Shaping an antibody Fv against a bacterial acylphosphatase

A phenylalanine at the end of a strand, just ahead of a glycine-rich loop, is the landmark of this site on a bacterial acylphosphatase. Nearby lie a loop bearing a tyrosine, an arginine on a helix and a strand carrying glutamates. All structures and outcomes here are computed, and none has been checked at the bench.

Target: MSAERLRRVHGVVHGFVQGVGFRAYARRQAATCGVSGWVRNRADGAVEFCAEGSVTAVEEYLTAMRRGPGYSEVEQVAVLKDEFIELPSGNGFEIRF

Starting Fv: VH: QVQLQQSDAELVKPGASVKISCKASGYTFTDRHMHWVKQKPEQGLEWIGYIYPGDDDTKYNEKFKGKATLTADKSSSTAYMQLNSLTSEDSAVYFCKMRAFGYWGQGTTLTVSS VL: DIVMTQSQKFMSTSLGNRVSVTCKASQNVNGGVAWFQQKPGQSPKTLIYSNSNRRSGVPDRFTGSGSGTDFTLTINNVQSEDLAEYFCQQSYQGPLTFGGGTKLEIK

Predicted starting complex, target first:
């Protein structure tokens, strides 16, 4: 693409992913990759996230979510929604509770 | 099915070095962290560190910096731990394990004896 | 470093009883606790992760509970095969640390 399109992904990380520093890792990776969005723990033990940015930035972020911090065990990253967008919905990356 | 096969028991003299291997199968070796754990006879467990074979990223328990070196060979799907300047305090069973809770190797007994 | 303390090194019980193995963290670990079983002569085996999630294949008579700094592995209806040493571990913050272990005897 001559101008890189914006992308938004809504996903869920399954595995041993709560209580292992996952949300802090997710925020650090968002800064490294250049994505905005949010991350939160779900009641079922999964970690849910939303990430938006350039196509390349979002792809790098998804790779980071599949890896997880070294103390985690990521079994799956389920992508619930993956779309191109025209304008970002916000900036920054937050941990939601 | 995931298997972690460790190298055989070692008997070595103080001051020597040893390299313990952990051959992985049943999963993509480069996609998972490999951890190493020490268990002394009649004592608890100590975490040594991990390596991510995909990019050789390592993290060490400060207690083991300078003692242990973690490496990985992607072509053979084998993780290694080298222990240097051995003393009797290094006599223990050493485990590799994949992920924080997942799969454990069978253990490698190291005896450091004069 | 986060210290994980299992204050009881030995516990003795009878078949069919309920036993609780406790573990105290030196600071809040946000439920990042795992429990391992190690039978004599064997490698450790994971029972519980993320405080209360049972690993596949682990009998439901093993349960994990607790929050903050205080964590418990409860074994209901103790069986003869439960003769083992039990360890807690925190995975919240490096270095990963283990409790000192609790040996369960069955009489």
């Amino acid at each position: 693409m001559s101008a890189e399109r914006l992308r938004r992904v809504h996903g869920v990380v399954h595995g041993f992913v709560q209580g292992v520093g996952f949300r802090a890792y997710a925020r650090r990776q968002a800064a490294t990759c250049g994505v905005s969005g949010w991350v939160r723990n779900r009641a079922d033990g999964a970690v849910e996230f939303c990430a938006e940015g350039s196509v390349t930035a979002v792809e790098e972020y998804l790779t980071a979510m599949r890896r997880g911090p070294g103390y985690s065990e990521v079994e799956q990253v389920a992508v619930l929604k993956d779309e191109f967008i025209e304008l970002p919905s916000g900036n920054g990356f937050e941990i939601r509770f | 099915q995931v298997q972690l096969q460790q190298s055989d028991a070692e008997l070595v003299k103080p001051g020597a070095s040893v390299k313990i291997s952990c051959k992985a199968s049943g999963y993509t070796f480069t996609d998972r962290h490999m951890h190493w754990v020490k268990q002394k006879p009649e004592q608890g467990l100590e975490w040594i560190g991990y390596i991510y074979p995909g990019d050789d990223d390592t993290k060490y328990n400060e207690k083991f910096k300078g003692k242990a070196t973690l490496t990985a060979d992607k072509s053979s799907s084998t993780a290694y731990m080298q222990l240097n300047s051995l003393t009797s305090e290094d006599s223990a069973v050493y485990f590799c394990k994949m992920r924080a809770f997942g799969y454990w190797g069978q253990g490698t007994t190291l005896t450091v004896s004069s | 470093d986060i210290v994980m303390t299992q204050s009881q090194k030995f516990m003795s019980t009878s078949l069919g009883n309920r036993v609780s193995v406790t573990c105290k963290a030196s600071q809040n670990v946000n439920g990042g606790v795992a429990w391992f079983q190690q039978k004599p002569g064997q490698s450790p085996k994971t029972l519980i992760y993320s405080n209360s999630n049972r690993r596949s294949g682990v009998p439901d008579r093993f349960t994990g509970s607790g929050s903050g700094t205080d964590f418990t592995l409860t074994i209901n209806n103790v069986q003869s095969e439960d003769l083992a040493e039990y360890f807690c571990q925190q995975s919240y913050q490096g270095p990963l640390t283990f409790g000192g272990g609790t040996k369960l005897e069955i009489k």

Numbering is sequential along each chain. Antibody residues are marked VH or VL, and unmarked residues belong to the target. At the outset, VH CDR-H2 faces Arg67, CDR-H3 meets Glu73, and both chains touch Phe16 and Tyr71. The starting Fv is the current lead until a candidate displaces it.

1. What VH His33Asn with VL Tyr92Phe produces is far weaker predicted binding. VH His33 lies against Gly70, while VL Tyr92 only grazes Gly19, Val20 and Gly21. The candidate has no reliable placement, so I can only suspect that asparagine covers the glycine less well than a flat ring.

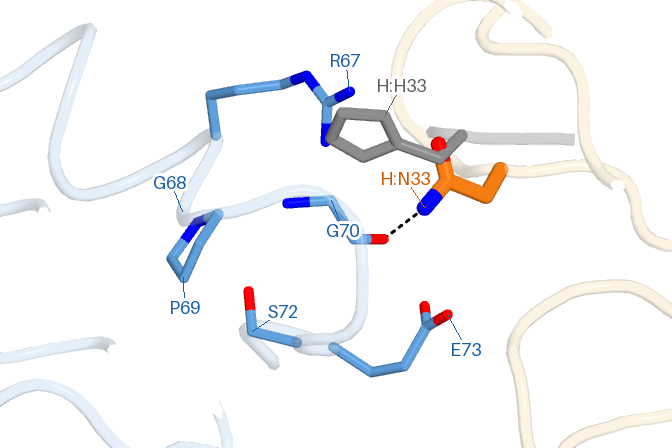
VH His33Asn beside Arg67, Gly70 and Glu73, with the old side chain gray, the new one orange and the target's residues blue. Dashes in these pictures mark polar contacts in a single prediction; the description keeps to bonds found in a majority of the models.

2. I'd call VH Tyr52Phe with VL Ser91Ala a predicted winner, and it becomes the current lead. The contacts are unchanged: VH position 52 rests on Arg67, and VL position 91 on Phe16. Each swap removes a hydroxyl, which may make burial cheaper, though I can't divide the credit.

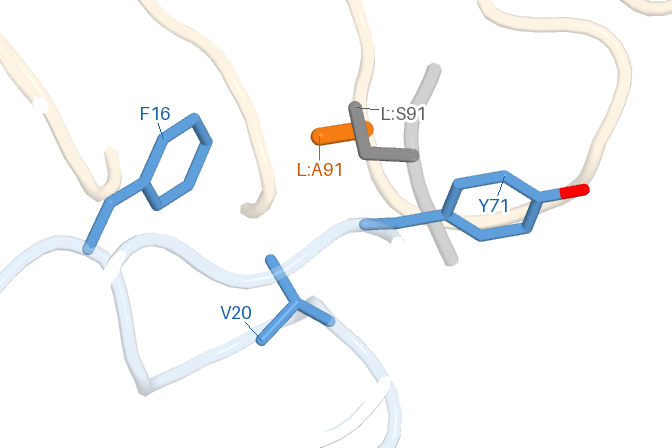
VL Ser91Ala with Phe16, Val20 and Tyr71.

3. The binder with VH Tyr50Leu and VH Asp55Asn is expected to bind far less avidly than the current lead. VH Tyr50 spans Gly70 and Tyr71, and VH Asp55 forms a salt bridge with Arg67. Losing either the ring or the charge could explain why no dependable complex emerges.

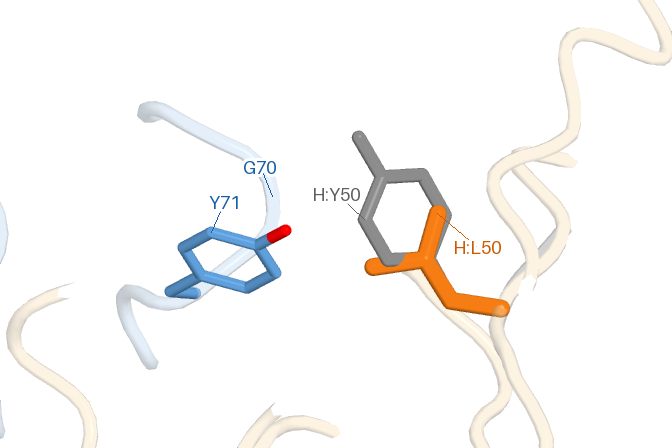
VH Tyr50Leu with Gly70 and Tyr71.

4. According to the structural model, VL Gly32Pro with VL Ser50Lys sharply decreases binding, leaving the docking uncertain. VL Gly32 skims Phe16, Gln18 and Gly19; VL Ser50 touches Phe16 and hydrogen-bonds to the Gln18 backbone. Small residues probably allow a close approach that proline or lysine obstructs.

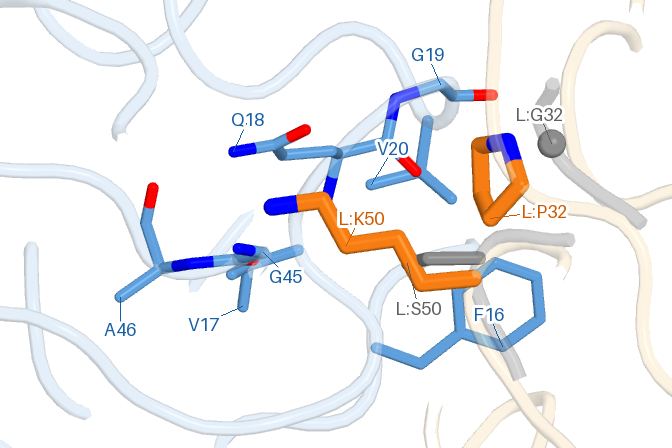
VL Ser50Lys and VL Gly32Pro with Phe16, Gln18 and Gly19.

5. VH Arg32His, VH Asp57Ser and VL Gly32Arg together produce much weaker predicted binding, with no settled pose. In the current lead, VH Arg32 hydrogen-bonds to the Val74 backbone and VH Asp57 pairs with Arg67. Both are replaced just as bulk arrives near Phe16, so any of the swaps could be responsible.

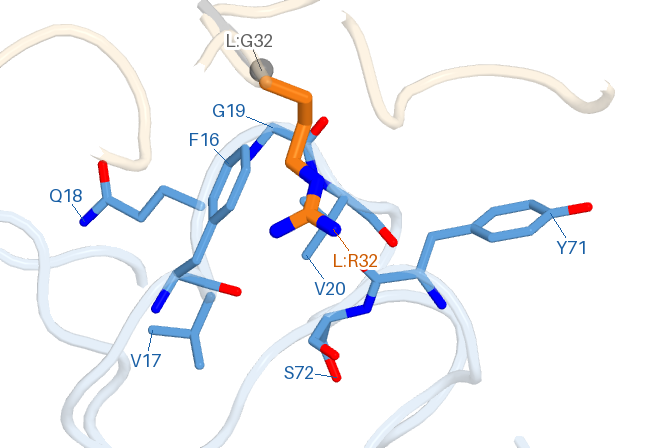
VL Gly32Arg with Phe16, Gln18 and Gly19.

6. I'd call VH Phe52Glu with VL Tyr92Ser a heavy loser in the prediction, which cannot place it convincingly. Glutamate might seem a natural partner for Arg67, but VH Asp55 and VH Asp57 already supply negative charge, and the ring offers a surface to lie against. VL Tyr92 only brushes Gly19, though its loss may matter too.

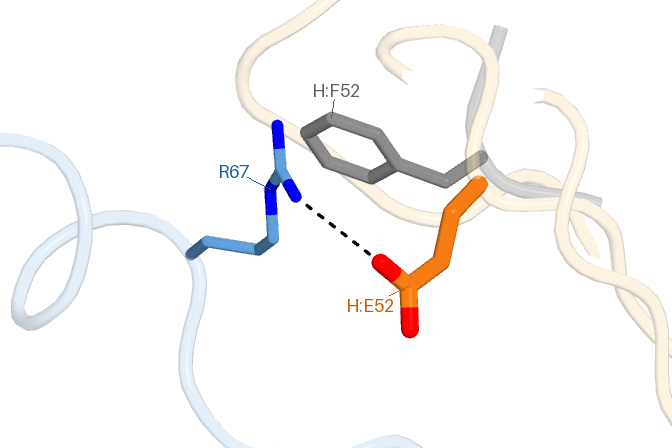
VH Phe52Glu with Arg67.

7. With VH His33Ala and VL Arg55Asn, the Fv is predicted to bind far less avidly and finds no clear orientation. VH His33 touches Arg67 and Gly70 in the current lead, whereas VL Arg55 has no lasting contact. A gap left by the histidine is the likelier cause.

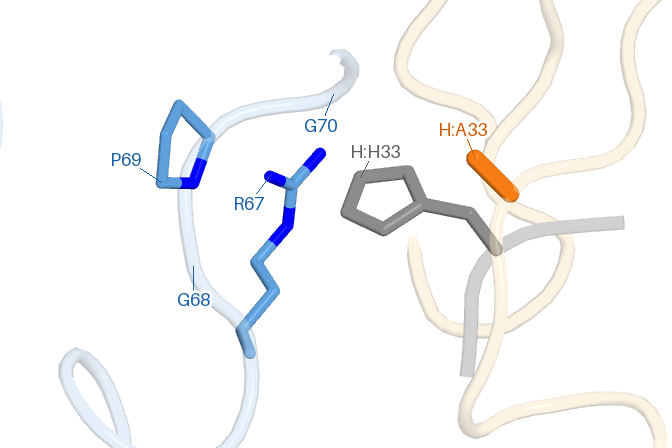
VH His33Ala with Arg67 and Gly70.

8. In the model, VH Phe101Trp with VL Gly94Asn greatly decreases binding and yields no trustworthy complex. VH Phe101 leans on Glu75 and hydrogen-bonds to Glu73 through its own backbone; VL Gly94 just reaches Tyr71. Both swaps add volume, perhaps more than fits.

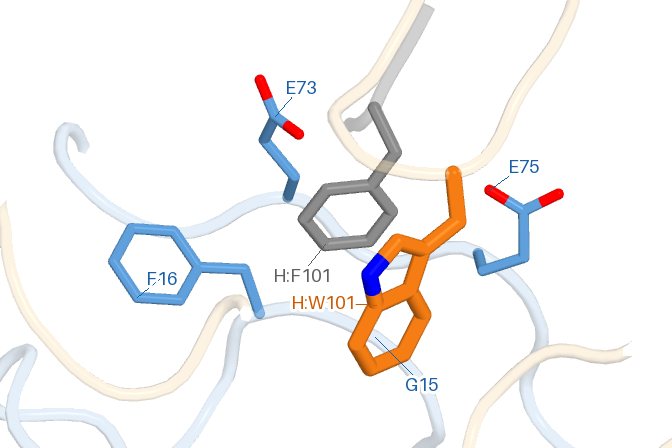
VH Phe101Trp with Phe16, Glu73 and Glu75.

9. What VL Tyr49Thr with VL Gly94Lys produces is much weaker modelled binding, without a firm pose. VL Tyr49, a framework residue, covers Gly15 and Phe16, and threonine is probably too short for that job. Lysine may also crowd Tyr71, which the glycine lightly touches.

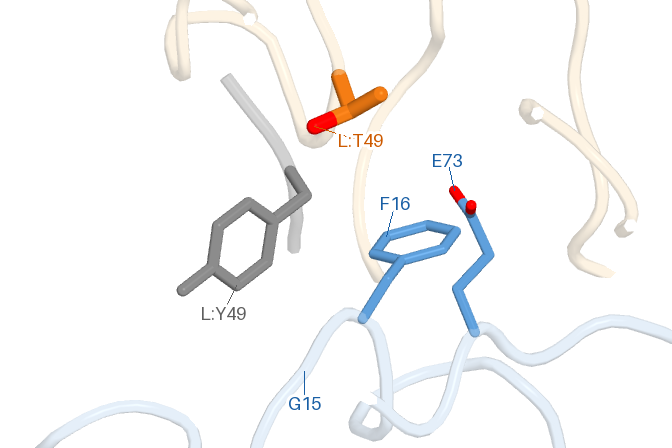
VL Tyr49Thr with Gly15 and Phe16.

10. I'd call VH Phe101Ser, VL Asn53Gln and VL Leu96Tyr a predicted loser, though by less than the earlier ones. VH Ser101 hydrogen-bonds to Glu73 but gives up the packing on Glu75, and VL Gln53 drops the asparagine's bond to the Asp44 backbone. VL Tyr96 keeps contact with Tyr71, which gains VH His35 and VL Gln89 as partners but loses VH Tyr50. The salt bridge from VH Lys97 to Glu73 also goes. The gains apparently fail to cover the losses.

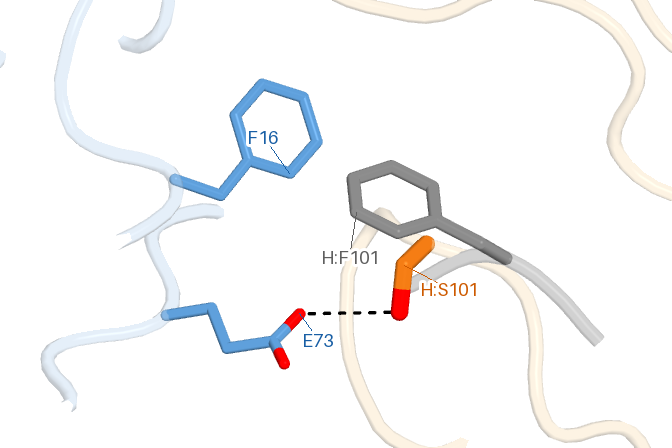
VH Phe101Ser with Phe16 and Glu73.

11. The binder with VH His33Gln and VL Tyr49Asn is expected to hold the target far less avidly, and its position is unresolved. Amides replace the rings that cover Arg67 and Gly70 on one side and Gly15 and Phe16 on the other. This fits a need for flat surfaces, although neither position has been changed alone.

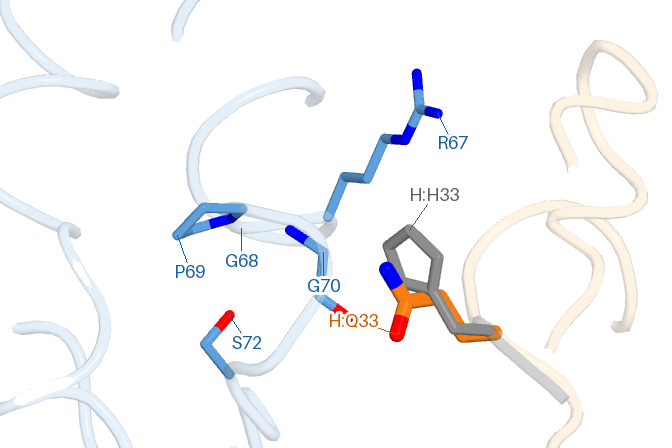
VH His33Gln with Arg67 and Gly70.

12. According to the model, VL Asn53Lys with VL Ala91Tyr steeply decreases binding, and no credible arrangement remains. VL Asn53 bonds to the Asp44 backbone, and VL Ala91 sits against Phe16. Where alanine already reaches the target's ring, tyrosine probably collides with it.

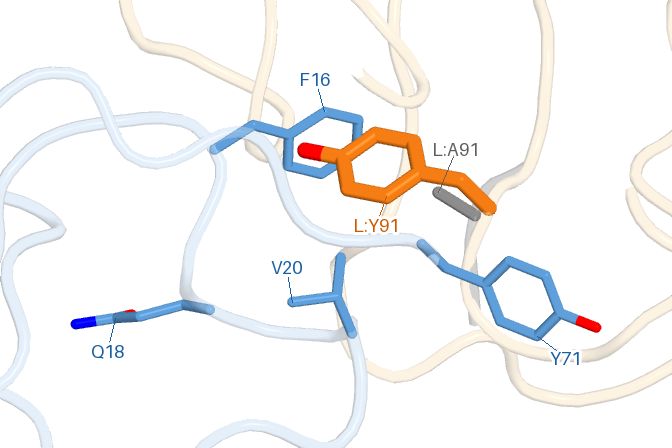
VL Ala91Tyr with Phe16, Val20 and Tyr71.

13. VH Arg99Gln, VH Phe101Met and VL Asn53Gln produce tighter predicted binding, giving a new current lead. VH Arg99 was only grazing Glu73 and Glu75; the glutamine hydrogen-bonds to the Tyr71 backbone, packs against Glu73 and bonds to it through its own main chain. VH Met101 lacks the phenylalanine's backbone bond but lies across both glutamates. VL Gln53 merely brushes Asp44 and Gly45, and VH Lys97 loses its salt bridge to Glu73. I suspect the closer fit of CDR-H3 outweighs those losses.

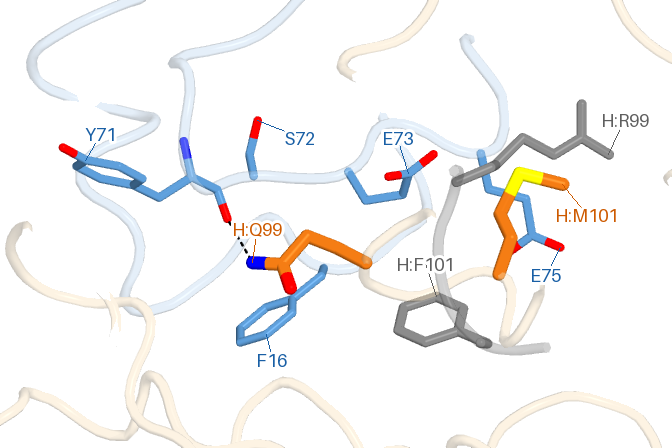
VH Arg99Gln and VH Phe101Met with Tyr71, Glu73 and Glu75.

14. I'd call VL Gly32Tyr with VL Gly94Arg a severe loser by prediction, with no stable docking. The first glycine skirts Phe16, Gln18 and Gly19, and the second Tyr71. Such light contacts need not mean spare room: these positions may suit glycine because it has no side chain.

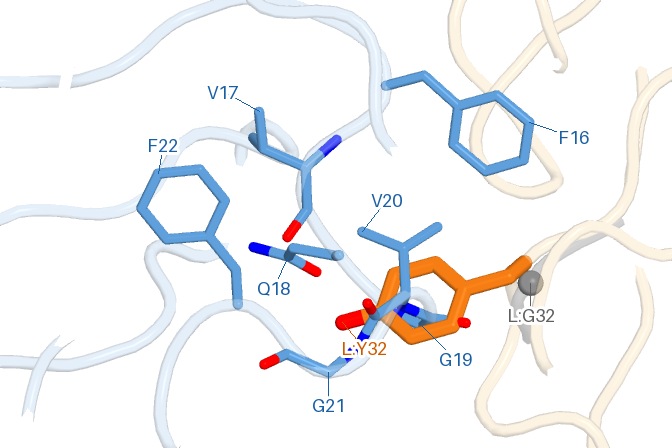
VL Gly32Tyr with Phe16, Gln18 and Gly19.

15. With VH Asp55Tyr and VL Gly32Arg, the Fv should bind far less avidly in the model, which offers no reliable pose. The candidate removes a charge partner of Arg67 and again puts a long side chain beside Phe16 and Gln18. Either could be enough.

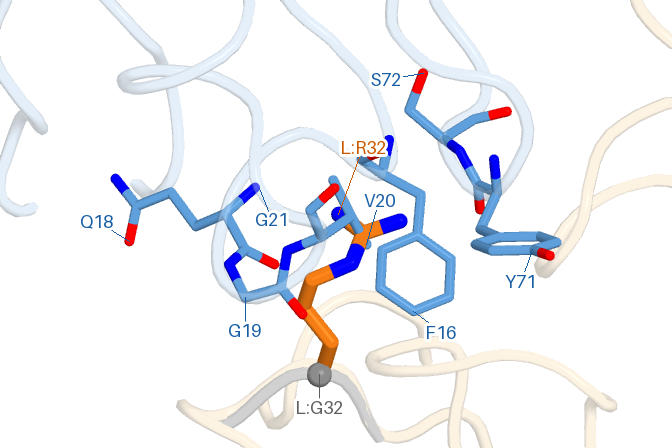
VL Gly32Arg with Phe16, Gln18 and Gly19.

16. The model has VL Ser50Gly with VL Ala91Tyr decreasing binding greatly, leaving the complex ill-defined. Glycine lacks the hydroxyl of VL Ser50, a residue bonded to the Gln18 backbone. The same tyrosine appears in candidate 12, which strengthens my suspicion of crowding at Phe16.

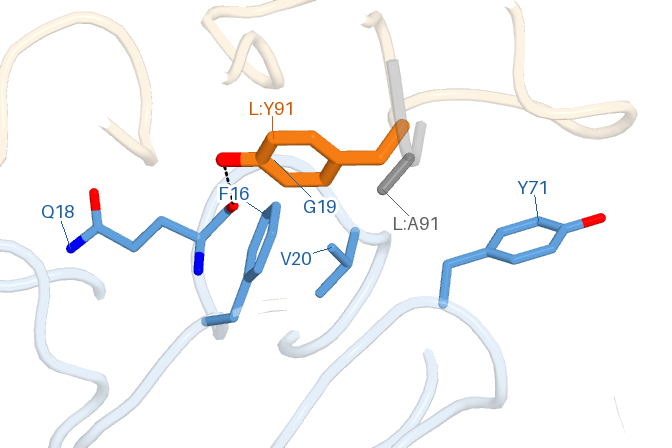
VL Ala91Tyr with Phe16, Gln18 and Tyr71.

17. What VL Asn30Gly with VL Gly31Asn produces is tighter predicted binding, and this becomes the current lead. At VL position 30, asparagine only grazed Gly19, and glycine lets that go. At VL position 31, a faint touch becomes packing on Gln18, with hydrogen bonds to Gln18 and the Gly19 backbone. Elsewhere, VH Gln99 gains Ser72 and VH Met101 gains Gly15. Shifting the amide along CDR-L1 seems to bring it within reach of its partners.

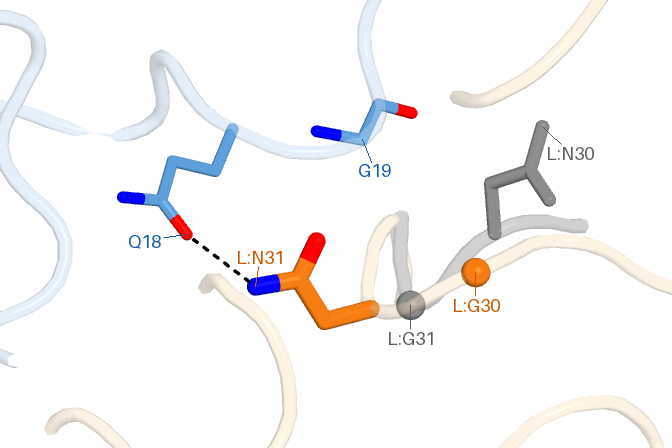
VL Gly31Asn and VL Asn30Gly with Gln18 and Gly19.

18. I'd call VH Asp31Glu, VH Asp56Gly and VL Gln93Lys about neutral for predicted binding, so the current lead stays. Neither VH position holds the target before or after, and VL position 93 still only brushes Tyr71. VH Gln99 picks up Phe16, without evident benefit.

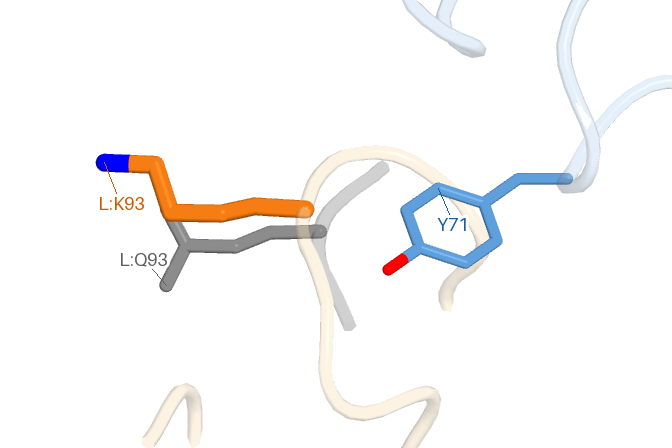
VL Gln93Lys with Tyr71.

The best design is candidate 17, predicted to bind far better than the start, with a confidently modelled interface. It carries VH Tyr52Phe, Arg99Gln and Phe101Met, and VL Asn30Gly, Gly31Asn, Asn53Gln and Ser91Ala. In this complex, VL Gln53 reaches the Asp44 backbone and VH Arg32 pairs with Glu73.

Final Fv: VH: QVQLQQSDAELVKPGASVKISCKASGYTFTDRHMHWVKQKPEQGLEWIGYIFPGDDDTKYNEKFKGKATLTADKSSSTAYMQLNSLTSEDSAVYFCKMQAMGYWGQGTTLTVSS VL: DIVMTQSQKFMSTSLGNRVSVTCKASQNVGNGVAWFQQKPGQSPKTLIYSNSQRRSGVPDRFTGSGSGTDFTLTINNVQSEDLAEYFCQQAYQGPLTFGGGTKLEIK

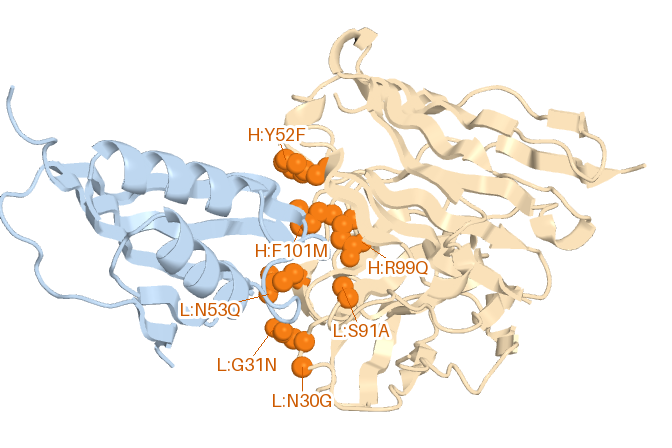
The whole final complex, with the target pale blue, the Fv pale orange and side chains that differ from the start as orange spheres.

Since the swaps come in groups, the preferences at single positions are inferences. Around Phe16, the predictions favor a close, largely nonpolar enclosure: small alanines at VL 34, VL 91 and VH 100, the ring of VL Tyr49, and flexible VH Met101. At Gly70 and Tyr71 they favor the rings of VH His33, Trp47 and Tyr50, supported by VL Leu96 and a hydrogen bond from VH His35. Arg67 is best met by VH Phe52 with the negative charges of VH Asp55 and Asp57. Neutral amides suit the loop backbones, with VH Gln99 at Tyr71 and VL Asn31 at Gln18 and Gly19.

The predictions argue against adding bulk at VL Gly32, Ala91 or Gly94, replacing VL Ser50, stripping the rings from VH 33, 50 or 52 or from VL 49, and removing the acids beside Arg67.